The target was a DUF2564 domain-containing protein from Bacillales.

Target sequence: MTQSDSSRQSQNPISSAQNSVENVHRAVSHALSHPTSQTLDEAQNAINKAEKSVDQATMHSDSSAVQQLAQELTEEEARLQNNQ

Starting antibody Fv, numbered sequentially along each chain: VH: QVQLVQSGAEVKKPGSSVKVSCKASGYTPSRVFFEWVRQAPGQGLEWMGIISLKYGDTDYNQRFKGRVTITADESTSTAYMELSSLRSEDTAVYYCARRSLPGNIGMRLWGQGTLVTVSS VL: DIVMTQTPLSLSVTPGQPASISCRSSQSLLDLNGINYLHWYLQKPGQSPQLLIYEASNRASGVPDRFSGSGSGTDFTLKISRVEAEDVGVYYCMQNLELPWTFGQGTKLEIK

Modelled complex:
Amino acid sequence: MTQSDSSRQSQNPISSAQNSVENVHRAVSHALSHPTSQTLDEAQNAINKAEKSVDQATMHSDSSAVQQLAQELTEEEARLQNNQ
Amino acid sequence: QVQLVQSGAEVKKPGSSVKVSCKASGYTPSRVFFEWVRQAPGQGLEWMGIISLKYGDTDYNQRFKGRVTITADESTSTAYMELSSLRSEDTAVYYCARRSLPGNIGMRLWGQGTLVTVSS
Amino acid sequence: DIVMTQTPLSLSVTPGQPASISCRSSQSLLDLNGINYLHWYLQKPGQSPQLLIYEASNRASGVPDRFSGSGSGTDFTLKISRVEAEDVGVYYCMQNLELPWTFGQGTKLEIK
């Protein structure tokens, strides 16, 4: 078996998605506490990055853990939208 | 209520290409992934690849080494699988399957299969 | 690639009797969150595959409770407590921990 023929990336898609969703939580909380055009933009940028990261994790893993992350991201997006 | 409907059976010559379509009817969830699985006559299942409907990102089984290309059209909820440089061992039934979020884990929705016969 | 090995490859069962199918993976399918990336599919004669069990032990919607899955890590089992005529077909285990996703060879269940 020759696993040396495939390039192995060190990045873990689920861990990357988890980190992205955690960053969304921090950015949204900050924007709601200190609403400026910059904090709101940063929160939206964090959401956009996390959406793609969760999509990648879902492609690589069909699990309850990924479904939980997708749900959390949806809730954070709603938090931001409902307070604008 | 939601169905995956695949294009019809095809007979192909070695060295040619085939493109199989898979259309989802009904409601489209917010995150949808199409997967392709094939089954040679009397054989088991072999996973070929996956595409994200929204972002178009793909992953492939390296066994096919660039011979497979999966594409999708979000506006019609349709995925396509193209297999090039066909050989007789590519004779198989090709299935599409769908995963979605929010939704149930696993390939829960399967197309009817498309028989591709490669013969000279 | 993660190799999935099923035993037996063929199983002939009297209706009403139990059946058991084993699946072993070449490496652990258990992640750090305690999830086993092991799923069971049934392909009835002339049909597309259908999901039975996900994440080792959870029944998919509509799957009768006579089907159960167990195991963790590298060893997994699908059990049918009382086999019925509609259970005939080929059973596949499948892993989706590491690309490419791979299936076991299949276990053909027949009624004798």

All structures and binding outcomes here are computed predictions, not measurements.

The first candidate, light-chain Y37->A, left predicted binding about the same and was not kept. This CDR-L1 tyrosine had hydrogen-bonded to target S61 and rested against S61 and S63, whereas alanine made no lasting contact. The ring's contacts apparently added little net benefit in this setting.

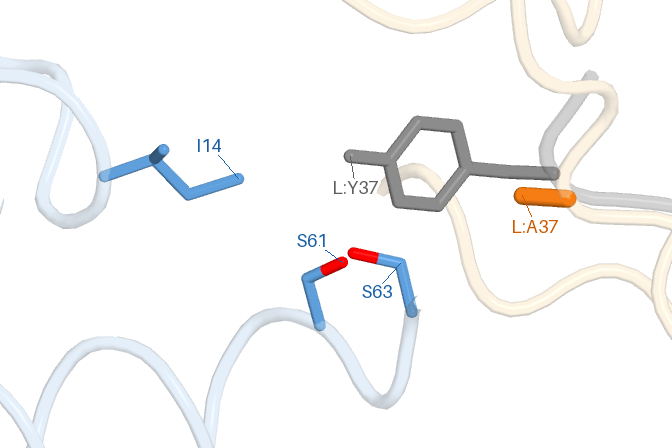
Light-chain Y37->A is shown near target I14, S61 and S63, with the old side chain gray, the new one orange and target residues blue. Each close-up shows one of several predicted models, with close polar atoms joined by dashes; the text goes by what most predictions agree on, which may be fewer bonds.

Heavy-chain N104->Y, in CDR-H3, raised predicted affinity and gave the best design so far. Both residues only grazed target Q67, and heavy-chain R31 lost a hydrogen bond to the backbone of target E51, so the contacts did not explain the gain.

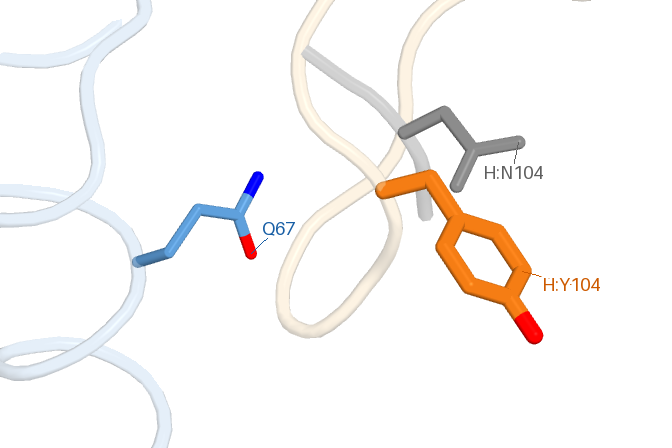
Heavy-chain N104->Y is shown beside target Q67.

With heavy-chain L101->R, predicted binding was weaker, and leucine stayed. It had nestled among target T58, V66, Q67 and A70, while arginine found no steady partner. This largely nonpolar helical patch probably suited a compact hydrocarbon better than a long, charged side chain.

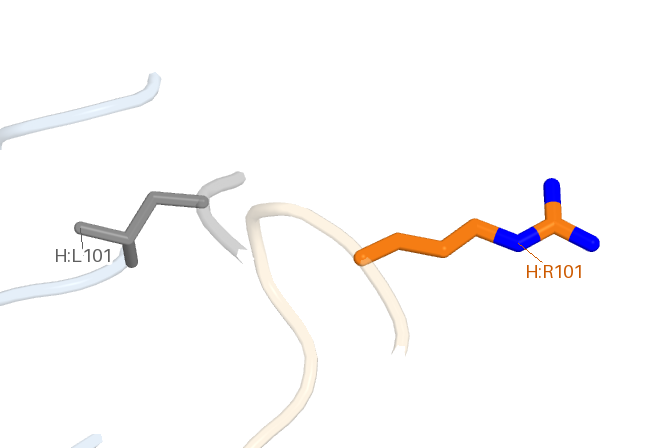
Heavy-chain L101->R is shown with the old binder laid onto the new pose.

Heavy-chain F33->Q ranked lower and was dropped. The CDR-H1 phenylalanine had lain across target D55, T58 and M59. Glutamine still touched T58 and M59 and hydrogen-bonded to D55, but heavy-chain L101 lost its hold on target V66, Q67 and A70. The ring may have supported neighboring packing in a way that a flexible amide could not.

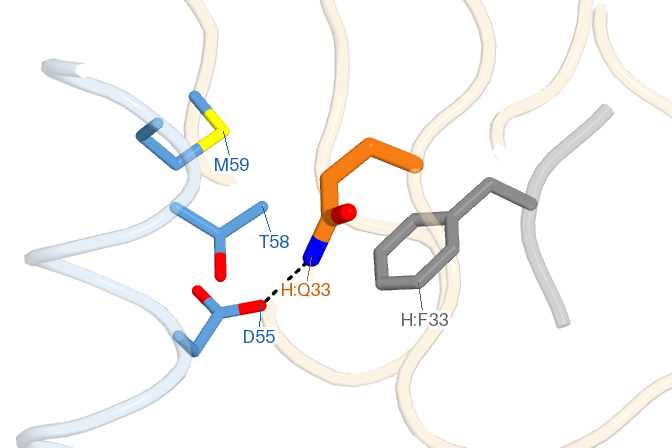
Heavy-chain F33->Q is shown with target D55, T58 and M59.

Heavy-chain G106->V was predicted to diminish binding greatly and was discarded. The glycine backbone had hydrogen-bonded to D62 in a target loop. Valine made no stable contact, the binder shifted, and heavy-chain L101 came away from target T58 and V66. There may have been no room for a branched side chain.

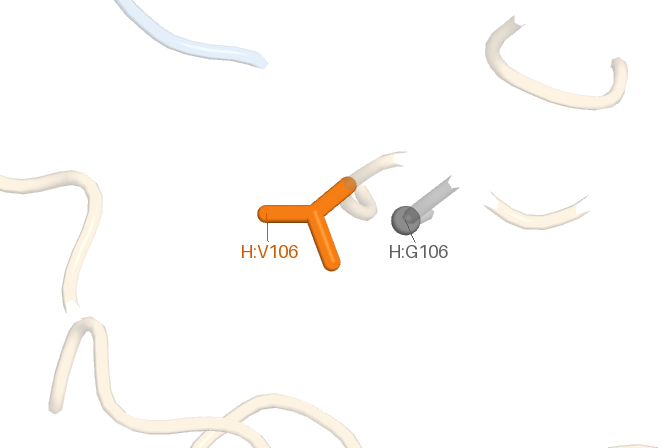
Heavy-chain G106->V is shown with the old binder superimposed on the new pose.

Heavy-chain G106->A also ranked far below the best design so far, although this candidate could not be placed reliably on the target, leaving its contacts unknown. Since even a methyl group was costly, the position probably needed the small size or backbone freedom of glycine, which was retained.

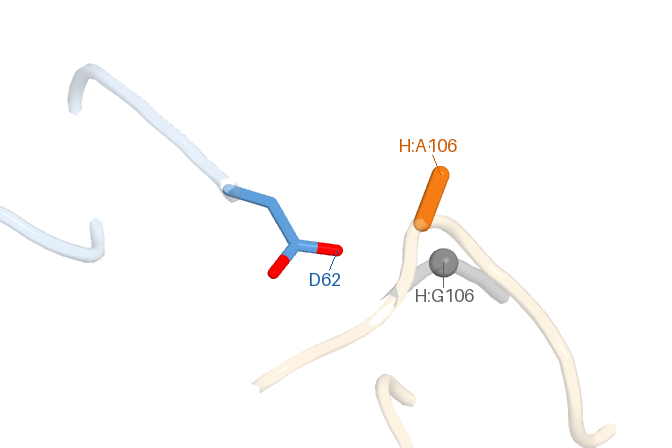
Heavy-chain G106->A is laid onto the earlier design's pose beside target D62.

Light-chain I35->L made little difference to predicted affinity and was not adopted. Isoleucine had leaned on target S63, while leucine only brushed S63, S64 and A65. Elsewhere, heavy-chain R31 replaced heavy-chain K54 in a salt bridge with target E51. The exact shape of this CDR-L1 side chain seemed to matter little.

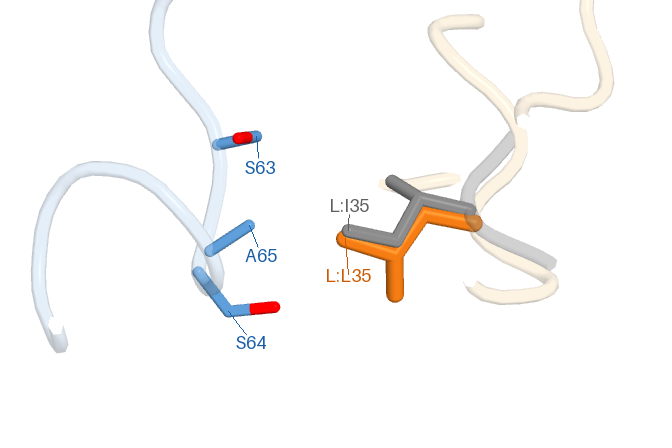
Light-chain I35->L is shown with target S63, S64 and A65.

After heavy-chain Y55->N, predicted affinity fell, so tyrosine remained. Its ring, in CDR-H2, had covered target K52 and D55. Asparagine offered a hydrogen bond to D55 instead, which apparently did not repay the loss of broad contact with the helix.

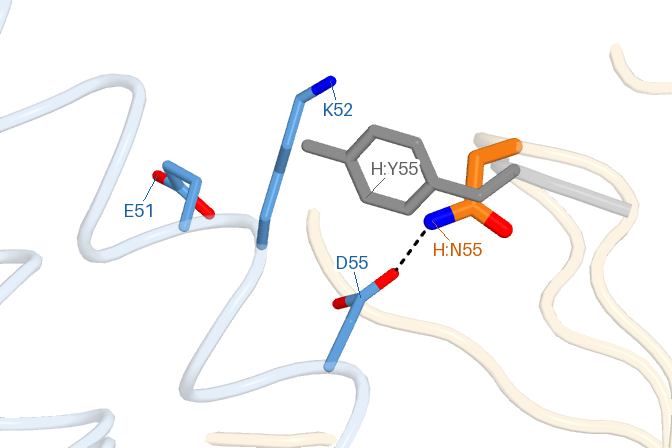
Heavy-chain Y55->N is shown with target E51, K52 and D55.

Heavy-chain S52->D + light-chain N96->S made predicted binding much weaker, and neither was kept. Heavy-chain S52 had hydrogen-bonded to target D55, whereas aspartate set a negative charge against that acidic residue. The new light-chain serine preserved a hydrogen bond to the backbone of target D62. Charge repulsion was the likelier cause, but the mutations were not tested separately.

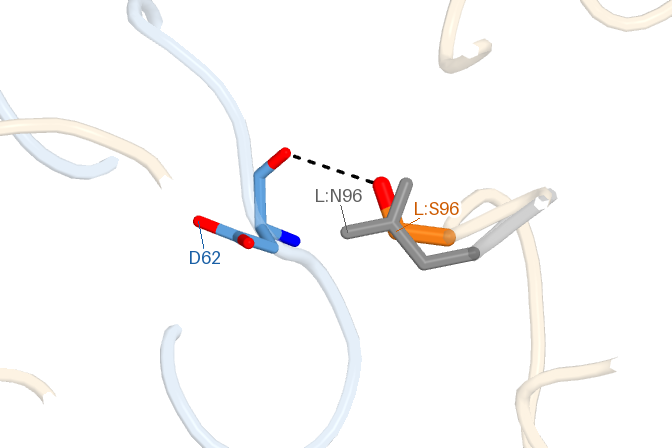
Light-chain N96->S is shown beside target D62.

The candidate with heavy-chain I105->L ranked lower and was set aside. Isoleucine had fitted against target D62, S63, S64 and Q67, and leucine kept all but D62. Because these side chains are the same size, the result suggested that the position of the branch mattered.

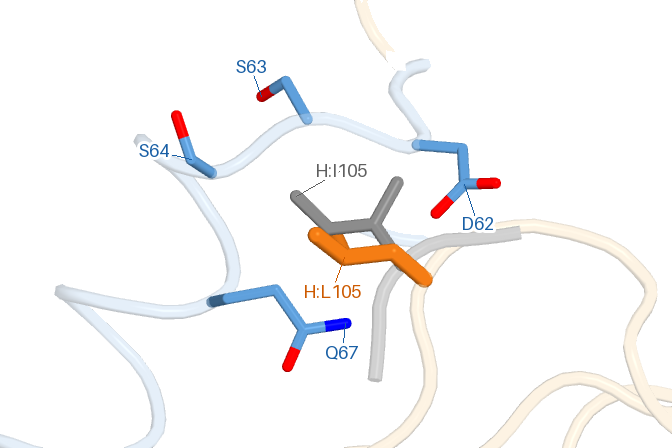
Heavy-chain I105->L is shown with target D62, S63, S64 and Q67.

Light-chain L99->K + W101->L, both in CDR-L3, were predicted to boost binding and were carried forward. The old residues had only skimmed the area around target M59 and H60. Lysine hydrogen-bonded to the backbones of both and lay against H60, while the new leucine made no persistent contact. Lysine's long reach and amino group suit exposed backbone carbonyls, though neither mutation could be credited alone.

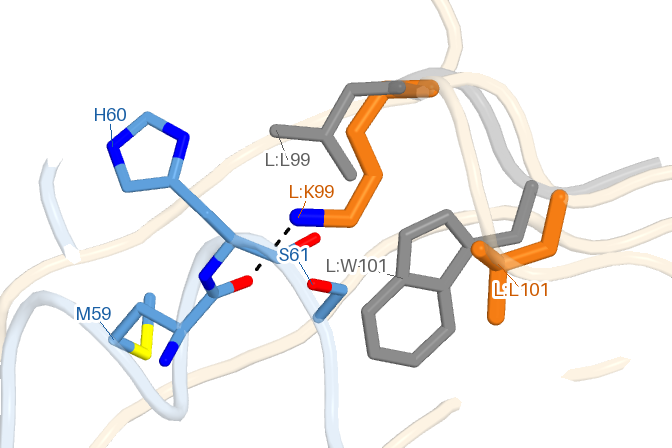
Light-chain L99->K + W101->L are shown with target M59, H60 and S61.

Heavy-chain L101->R, repeated on this updated design, sharply lowered predicted affinity and was again rejected. Leucine had been in contact with target T58, Q67 and A70. The arginine candidate had no dependable modeled placement, but its ranking fitted the idea that this patch preferred a nonpolar partner.

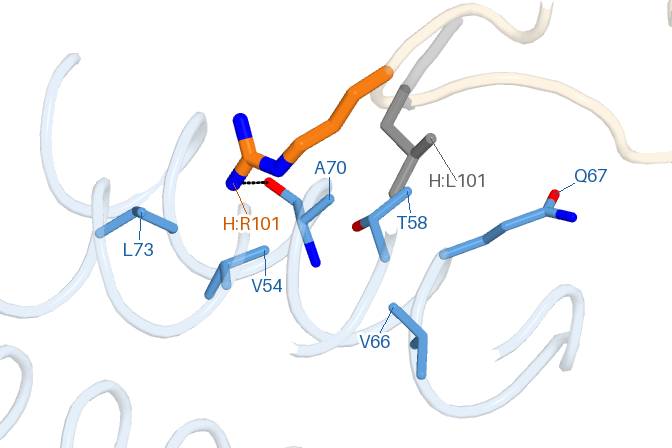
Heavy-chain L101->R is shown with target V54, T58, V66, Q67, A70 and L73.

With light-chain Y37->K, predicted binding was far weaker, and the mutation was dropped. Lysine traded tyrosine's contacts with target S61 and S63 for a hydrogen bond to the D62 backbone, while heavy-chain L101 lost target T58 and Q67. Since alanine had been tolerated earlier, introducing lysine was probably more disruptive than removing the ring.

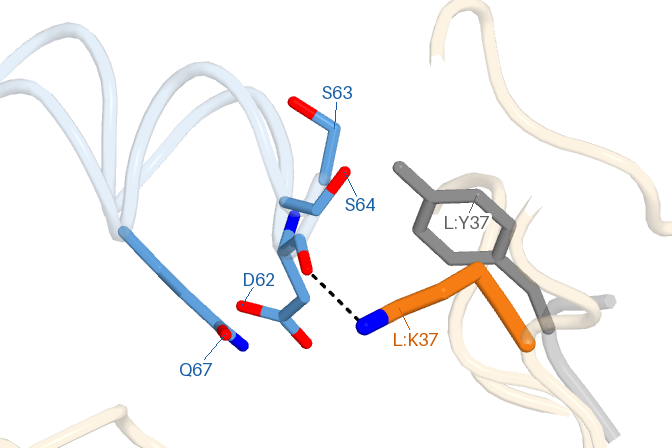
Light-chain Y37->K is shown near target D62, S63, S64 and Q67, with the old binder laid onto the new pose.

Heavy-chain R99->L ranked higher and joined the best design so far. Arginine had formed a salt bridge with target D62 and a hydrogen bond to the T58 backbone. Leucine simply rested against D62, which gained a salt bridge with heavy-chain R108 and a hydrogen bond with light-chain N96. Removing the charge may have been affordable because other residues took over its polar role.

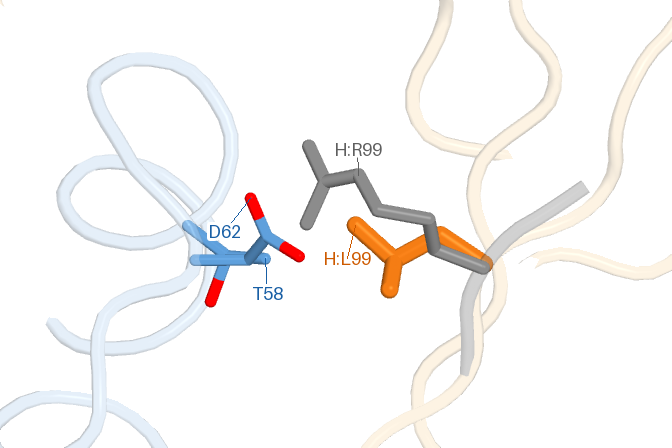
Heavy-chain R99->L is shown with target T58 and D62.

Light-chain Y37->A, tried in this new background, made predicted binding stronger and was kept. By then tyrosine lay against only target S63, which alanine scarcely reached. However, light-chain D31 gained hydrogen bonds to target S63 and the S64 backbone. The smaller residue may have let CDR-L1 settle differently, showing how a once neutral mutation can depend on its surroundings.

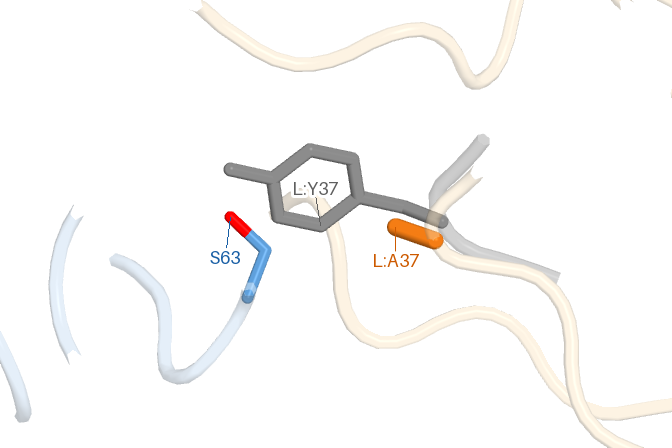
Light-chain Y37->A is shown near target S63, with the old binder superimposed on the new pose.

The best design overall combined heavy-chain R99->L + N104->Y with light-chain Y37->A + L99->K + W101->L. It ranked far above the start, and its interface was modeled with confidence.

Final sequence: VH: QVQLVQSGAEVKKPGSSVKVSCKASGYTPSRVFFEWVRQAPGQGLEWMGIISLKYGDTDYNQRFKGRVTITADESTSTAYMELSSLRSEDTAVYYCARLSLPGYIGMRLWGQGTLVTVSS VL: DIVMTQTPLSLSVTPGQPASISCRSSQSLLDLNGINALHWYLQKPGQSPQLLIYEASNRASGVPDRFSGSGSGTDFTLKISRVEAEDVGVYYCMQNLEKPLTFGQGTKLEIK

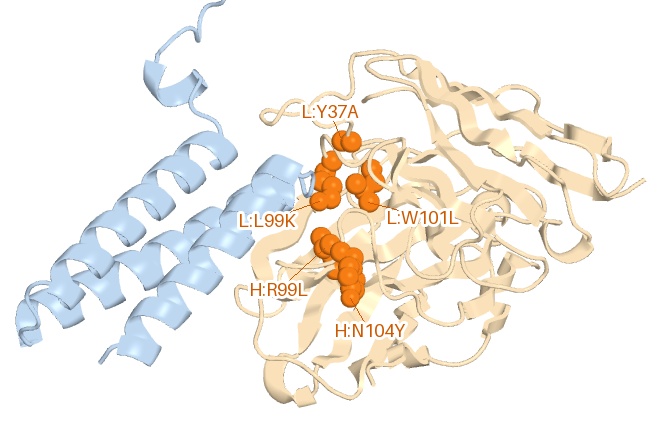
The whole final complex is shown with the target pale blue, the binder pale orange and the mutated side chains as orange spheres.

Against the target's helices, the predictions favored nonpolar and aromatic side chains: heavy-chain L101 on target T58, V66, Q67 and A70, heavy-chain F33 on target D55, T58 and M59, and heavy-chain Y55 on target K52 and D55. Near the target's S61 to S63 loop, they favored isoleucine at heavy-chain 105, glycine at heavy-chain 106 and, once the other mutations were present, alanine at light-chain 37. That loop and its flanks drew polar partners, with heavy-chain R108 and light-chain N96 and K99 engaging target D62, and light-chain D31 bonding to target S63 and S64. Leucine was preferred at heavy-chain 99 and, for unclear reasons, tyrosine at heavy-chain 104.

The predictions disfavored positive charge at heavy-chain 101 or light-chain 37, added bulk at heavy-chain 106, amides in place of the heavy-chain F33 and Y55 rings, and probably an acid at heavy-chain 52, facing target D55.